Student: The target is a VCBS repeat-containing protein from Cyanobacteriota: MKRLFPHLAAAGLLLATALPGIAWAGAAFHQILTQQGISFQVHSSGEGSLQQLTITTTGARPPIKPIHQTVNGRVVGAKVADLNGNGTPEIYVFVQGAGSGSYGELVGYAVIKGSDLSPIYLEELTGSTAQGYRGHDQFEVVEGCLVRRFPTYKPADTNAKATGGERQICYKLQQGEAGWILRPTSVLNF

The starting minibinder is: NLSKEEIERRRKIKALVTEVLSYMEDKEVAAKLKILFLFEAYQQGIYLTAEELIEKIEEFKRINA

This is the structural model for those sequences.
């Protein structure tokens, strides 16, 4: 199957290796994101494959306690959004895994009434959506979606080169029994 | 937070992508392609002309026909 956008996967990988002189220490990340009167200060740092992530939230009354958590990888981005349009924002932190597949992880929290943060769970890939997946995920917020994109591998592919094309998944934020969950609502293979 | 320049760039890209995709008969596929093109524009911004978008839509149709 012919790839529609073959050069996009390579660009993402090159960004992860561009840190001269301290390339083997984890890069620090710091960003402040504001929506709907709530500000999220996202900070991570650390050496090696583990980083310490702190999310400090301001603008809520009463105050929200900070999040402190270890991530297995490097924070490569963050987005604030109100994906479900409920009037309170979510923070989405994108983590690039430390292993050779650079497996993407998502750390998400939603502001809930009562000035707390509820974790957001990203539903695991299953069935056909998991077929050919060997990491190299890219995340972005587009319209009302949390978007995940990765190259797909055919069974005979080496880990160095994916030849199956790309898969893009739109996740919508939904309320589950124990909290918020991102569930796939559309898949595009291209 | 996005700069004023980036907000305006994204507004223009969204309008262009929406206009080009308005000519597709398959509205479900059009919605998926909208997300694809906006994702690319937010990440890289490489193909933002109507001609480039039309070429990509036609290539997608050939591959997925």
């Amino acid at each position: 199957m012919k790839r529609l956008f073959p050069h996009l996967a390579a660009a993402g990988l090159l960004l992860a290796t561009a840190l001269p002189g301290i390339a083997w220490a984890g890069a620090a990340f710091h960003q402040i994101l504001t929506q709907q009167g709530i500000s999220f200060q996202v900070h991570s740092s650390g050496e090696g494959s583990l980083q310490q992530l702190t999310i400090t939230t301001t603008g809520a009354r009463p105050p929200i306690k900070p999040i402190h958590q270890t991530v297995n990888g490097r924070v490569v981005g963050a987005k604030v959004a109100d994906l479900n349009g409920n009037g309170t924002p979510e923070i989405y932190v994108f983590v690039q895994g430390a292993g050779s597949g650079s497996y993407g992880e998502l750390v998400g929290y939603a502001v809930i009434k009562g000035s707390d943060l509820s974790p957001i769970y990203l539903e695991e890939l299953t069935g056909s959506t998991a077929q050919g997946y060997r990491g190299h995920d890219q995340f972005e917020v587009v319209e009302g979606c949390l978007v995940r994109r990765f190259p797909t591998y055919k069974p005979a592919d080496t880990n160095a080169k994916a030849t199956g094309g790309e898969r893009q998944i739109c996740y919508k934020l939904q309320q589950g029994e124990a909290g918020w969950i991102l569930r796939p609502t559309s898949v595009l293979n291209f | 937070n996005l700069s004023k320049e980036e907000i305006e760039r994204r507004r223009k890209i969204k309008a262009l992508v929406t206009e080009v995709l308005s000519y597709m008969e398959d509205k479900e596929v059009a919605a998926k392609l909208k997300i694809l093109f906006l994702f690319e524009a937010y990440q890289q911004g490489i193909y933002l002309t109507a001609e480039e978008l039309i070429e990509k839509i036609e290539e997608f149709k050939r591959i997925n026909a």

All structures and binding changes here are a model's predictions, not experimental observations.

What happens to the binder with phenylalanine in place of Leu33, tyrosine in place of Phe39 and phenylalanine in place of Glu40?

Tutor: All sit on helix 2. Leu33 grazes target Leu188, Phe39 rests against Gln138, Glu140, Val142, Val147 and Arg149, and Glu40 touches Phe5 and salt-bridges to Arg149. The mutant comes out far behind in the prediction. Tyr39 loses Gln138, and neither new phenylalanine finds a steady partner. The lost salt bridge or added hydroxyl may hurt, but their effects cannot be separated.

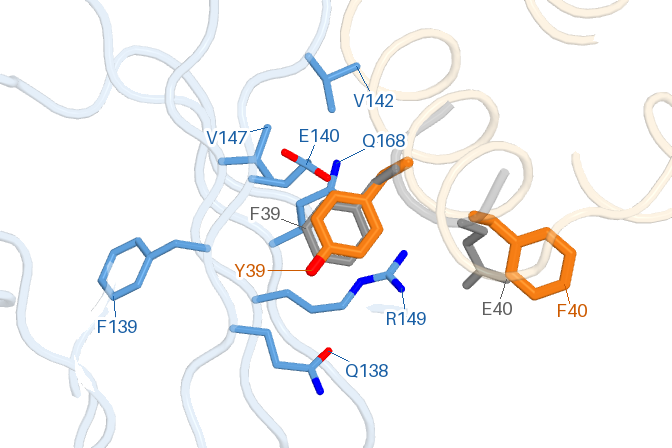
Tyrosine in place of Phe39 and phenylalanine in place of Glu40 near target Val142, Val147 and Arg149, with old side chains gray, new ones orange and target residues blue. In every panel, a dashed line is a polar contact in that particular model; the text counts only contacts that most of the models share.

Student: And phenylalanine in place of Leu36?

Tutor: Leu36, on helix 2, contacts target Phe5, Leu188 and Phe190, and its backbone hydrogen-bonds to Arg149. The calculation favors this mutant, which becomes the working design. The ring gives up Phe5 but adds packing against Arg149 and Gln168, while binder Leu33, Glu59 and Ile63 now reach Phe190. The larger, flat side chain probably covers this partly hydrophobic surface more fully.

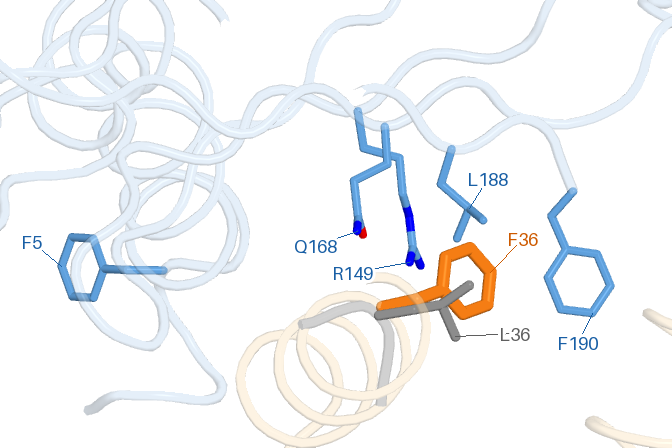
Phenylalanine in place of Leu36, with target Arg149, Gln168, Leu188 and Phe190.

Student: What about leucine in place of Lys32, glycine in place of Phe36 and arginine in place of Leu38?

Tutor: Along helix 2, Lys32 lies against target residues Ser186 to Leu188 and hydrogen-bonds to Gln168 and Val187's backbone. Phe36 covers the patch just described, and Leu38 touches Val142 and Glu143. This is strongly disfavored by the calculation, with no reliable binding arrangement emerging. Glycine removes the ring and tends to destabilize helices, though either other substitution could contribute.

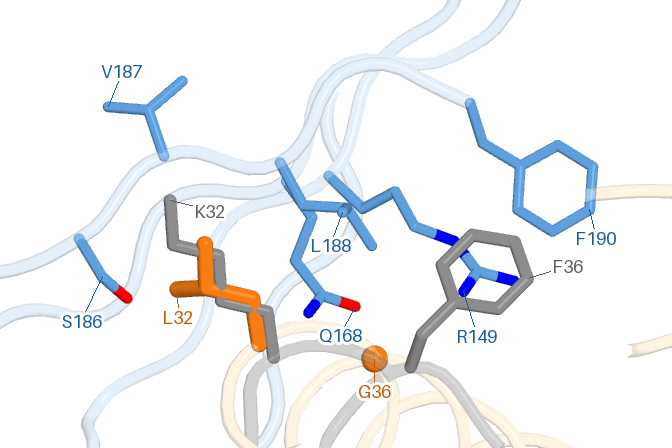
Leucine in place of Lys32 and glycine in place of Phe36, overlaid on the earlier pose near target Gln168, Val187 and Leu188.

Student: How about asparagine in place of Glu40, lysine in place of Gln43 and phenylalanine in place of Tyr47?

Tutor: In the working design, Glu40 only brushes target Arg149. Gln43, also on helix 2, hydrogen-bonds to Glu140 and Phe139's backbone, while Tyr47, in a loop, has no steady contact. The mutant comes out ahead in the prediction, and all its substitutions carry forward. Asn40 hydrogen-bonds to Arg149, Lys43 keeps the Phe139 bond and lies against Glu140, and binder Gln44 gains a bond to Gln138. Phe47 stays unengaged. Better polar pairing is plausible, but no single substitution can take the credit.

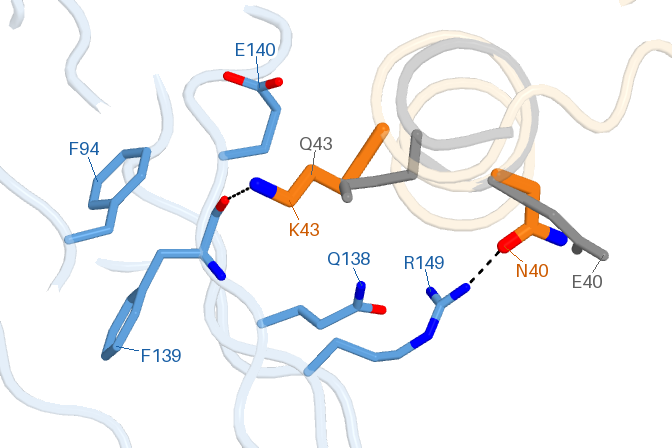
Lysine in place of Gln43 and asparagine in place of Glu40, with target Phe139, Glu140 and Arg149.

Student: Does aspartate in place of Glu19 matter?

Tutor: Glu19, on helix 1, has no lasting contact with the target. The prediction is about level, so the working design stays. Aspartate makes none either, and presumably just presents the same charge on a shorter arm.

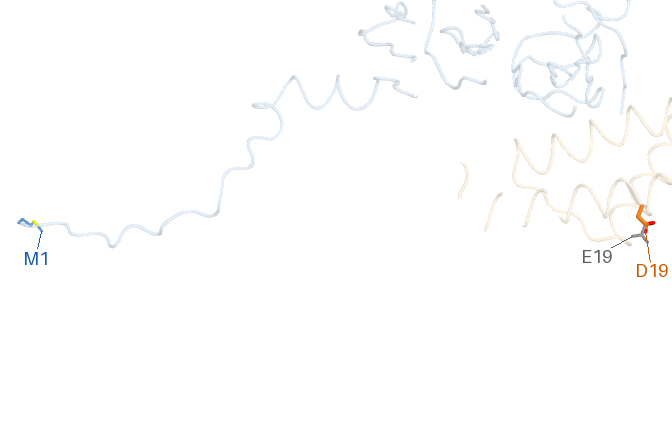
Aspartate in place of Glu19, with target Met1.

Student: What of glutamate in place of Lys12, serine in place of Glu51 and valine in place of Ile63?

Tutor: Lys12 on helix 1 and Glu51 on helix 3 have no steady target partners, while Ile63 on helix 3 touches Phe190. The calculation shows no real preference, and nothing is kept. None of the new residues engages the target, and binder Asn1 loses its contacts with target Ile32 and Leu33. That suggests the lost contacts are peripheral.

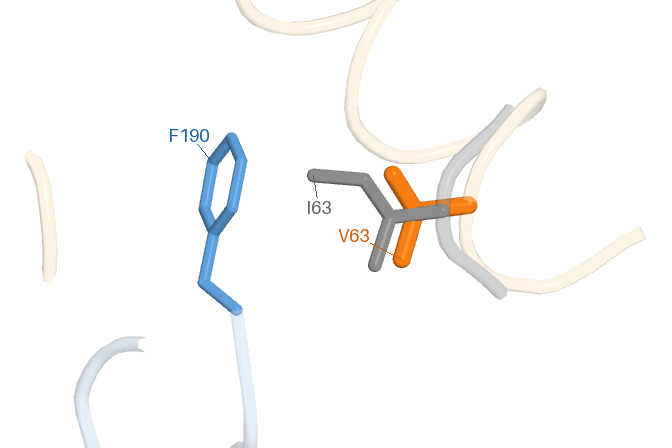
Valine in place of Ile63, with target Phe190.

Student: And glutamate in place of Phe39?

Tutor: Phe39 lies across the target's strands, over Val142, Val147 and their polar neighbors. The mutant falls far behind in the prediction, and the model cannot place it with confidence. A charge against the valines and beside Glu140 is probably costly, even with Arg149 nearby.

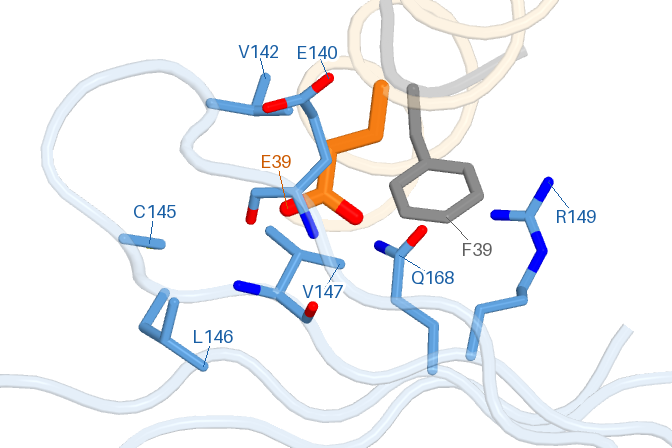
Glutamate in place of Phe39, overlaid on the earlier pose near target Glu140, Val142, Val147 and Arg149.

Student: Suppose we take glutamine in place of Glu5, phenylalanine in place of Leu38 and methionine in place of Phe39?

Tutor: Glu5, on helix 1, makes no steady contact, Leu38 meets target Val142 and Glu143, and Phe39 occupies its strand patch. The calculation heavily disfavors this combination. Gln5 stays free and Phe38 keeps leucine's partners, but Met39 loses Val142, and binder Lys14 no longer packs against Glu143. Flexible methionine may replace the ring poorly, or the bulkier Phe38 may disturb the fit.

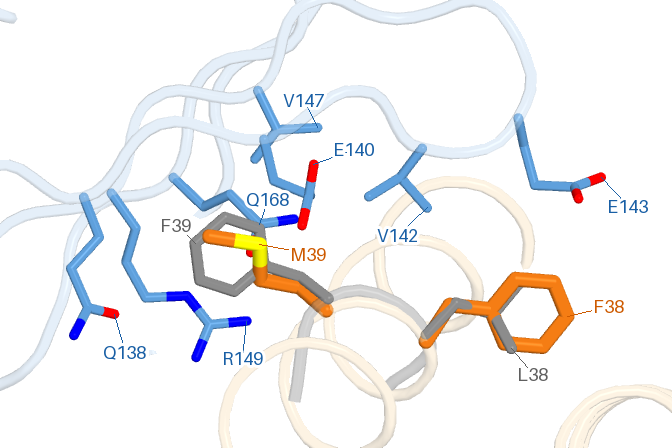
Methionine in place of Phe39 and phenylalanine in place of Leu38, with target Val142, Glu143 and Val147.

Student: What does lysine in place of Ala50 do?

Tutor: Ala50, on helix 3, does not engage the target. The mutant is roughly tied in the prediction and is not adopted. Lysine also finds no steady partner, which likely explains the indifference.

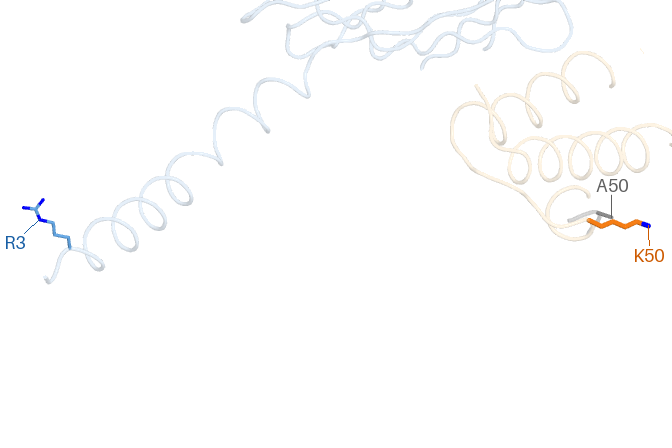
Lysine in place of Ala50, with target Arg3.

Student: And arginine in place of Lys43?

Tutor: Lys43 bonds to the backbone of target Phe139 and rests against Glu140. The calculation rates the two about equally, so lysine stays. Arginine preserves those contacts and adds Gln138. Either long, positive side chain seems to suit this spot beside an acidic residue.

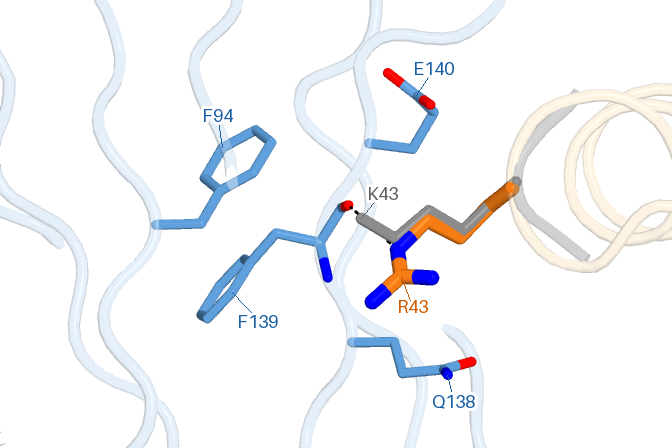
Arginine in place of Lys43, with target Gln138, Phe139 and Glu140.

Student: How does aspartate in place of Asn40 fare?

Tutor: Asn40 hydrogen-bonds to target Arg149. The mutant comes out neither ahead nor behind in the prediction, and asparagine remains. Aspartate forms a salt bridge with Arg149, while binder Lys32 loses its bond to Gln168. A short polar partner appears sufficient, charged or not.

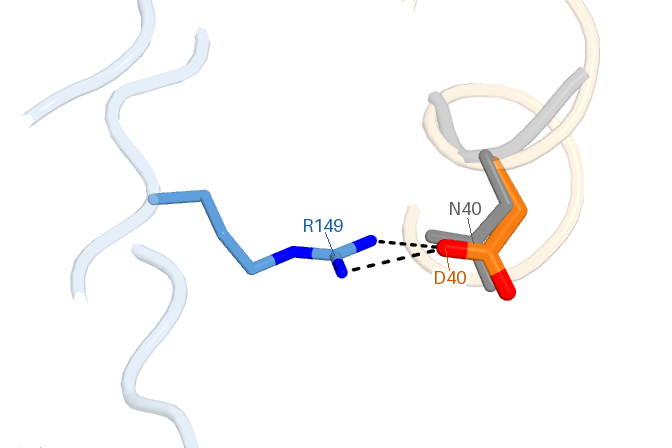
Aspartate in place of Asn40, with target Arg149.

Student: What about aspartate in place of Glu19, histidine in place of Lys32 and serine in place of Phe39?

Tutor: Glu19 has no steady partner, Lys32 holds the target strand around Val187, and Phe39 covers Val142 and Val147. The prediction puts this mutant far behind, with no dependable docked structure. Asp19 was neutral alone, so suspicion falls on the others: serine is too small to cover the valines, and histidine may lack lysine's reach.

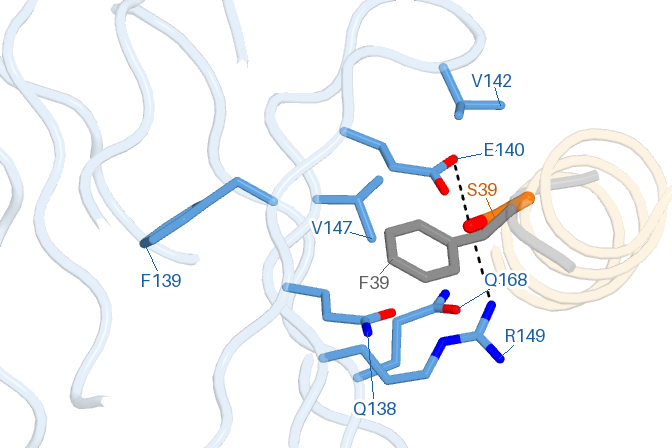
Serine in place of Phe39, with target Val142, Val147 and Arg149.

Student: And glutamine in place of Glu19?

Tutor: Here the old glutamate again lacks a stable target contact. The calculated outcome is essentially unchanged, as is the working design. Glutamine makes no such contact either, so the charge here seems unimportant.

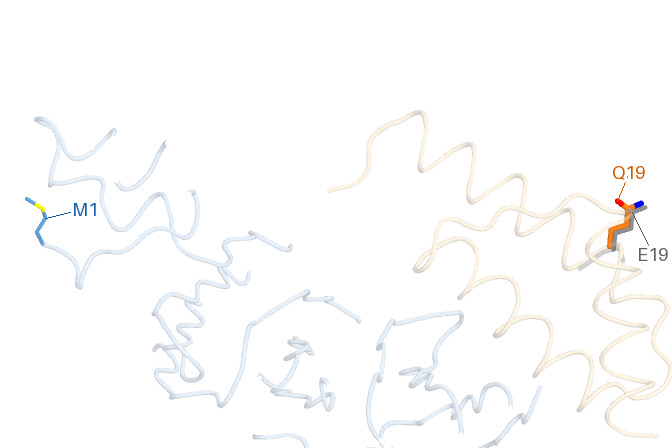
Glutamine in place of Glu19, with target Met1.

Student: What happens with leucine in place of Phe36, glutamate in place of Asn40 and tyrosine in place of Phe47?

Tutor: Phe36 contacts target Arg149, Gln168, Leu188 and Phe190, Asn40 bonds to Arg149, and Phe47 has no steady partner. This return to the starting residues is disfavored by the calculation. Glu40 forms a salt bridge with Arg149 and Tyr47 stays free, but Leu36 loses the packing against Arg149 and Gln168, and binder Leu33 and Glu59 leave Phe190. That fits the ring's earlier benefit, though the other reversions may contribute.

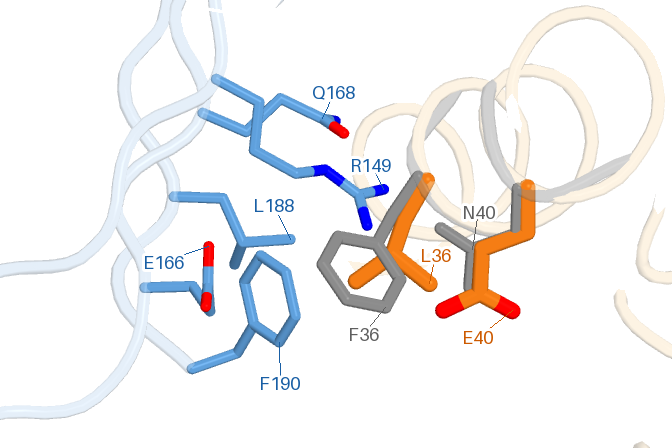
Leucine in place of Phe36 and glutamate in place of Asn40, with target Arg149, Gln168, Leu188 and Phe190.

Student: And threonine in place of Phe39?

Tutor: Phe39 spans target Gln138, Glu140, Val142, Val147 and Arg149. The mutant comes out behind in the prediction and is set aside. Threonine reaches only Arg149, while binder Ile35 loses Val142 and Lys34 loses its salt bridge to Glu143. The small side chain probably leaves the patch underfilled.

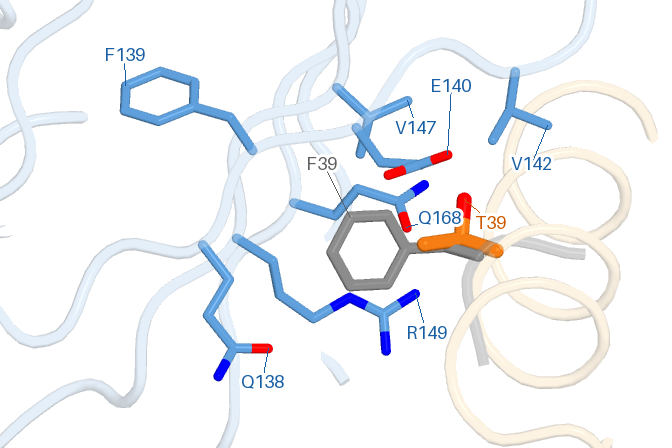
Threonine in place of Phe39, with target Glu140, Val142, Val147 and Arg149.

Student: Which design is best overall?

Tutor: The one with phenylalanine in place of Leu36, asparagine in place of Glu40, lysine in place of Gln43 and phenylalanine in place of Tyr47. It comes out far ahead of the start in the prediction, with a confidently modelled interface.

Its sequence is: NLSKEEIERRRKIKALVTEVLSYMEDKEVAAKLKIFFLFNAYKQGIFLTAEELIEKIEEFKRINA

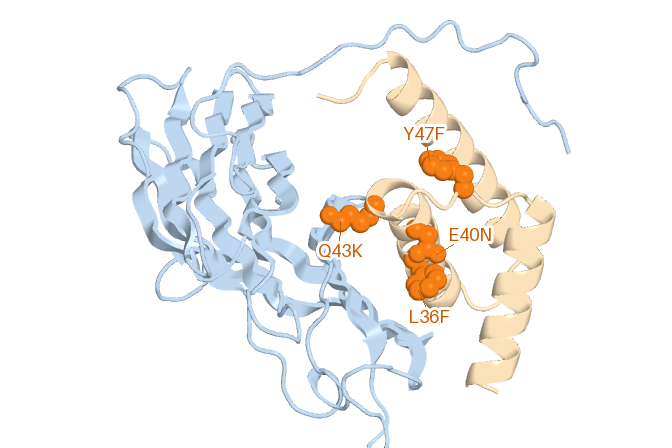
The whole final complex, with the target pale blue, the binder pale orange and side chains that differ from the start as orange spheres.

Student: So what does this target want from a binder?

Tutor: The predictions favor helix 2 lying across the target's strands, with phenylalanine at 36 against Leu188, Phe190, Arg149 and Gln168, and at 39 over Val142 and Val147. Beside these rings they favor asparagine or aspartate at 40 for Arg149, and lysine or arginine at 43 near Phe139 and Glu140.

Binder Ile35 and Leu38 add hydrophobic packing around Val142, Lys14 and Lys34 pair with Glu143, and Lys32 bonds to Val187's backbone, though none is tested alone. Positions 19 and 50 look tolerant.

Avoid shrinking the ring at 36 or putting small or acidic residues at 39. Every mutant that replaces Phe39 is disfavored by the calculation, although tyrosine, methionine and serine appear only alongside other substitutions.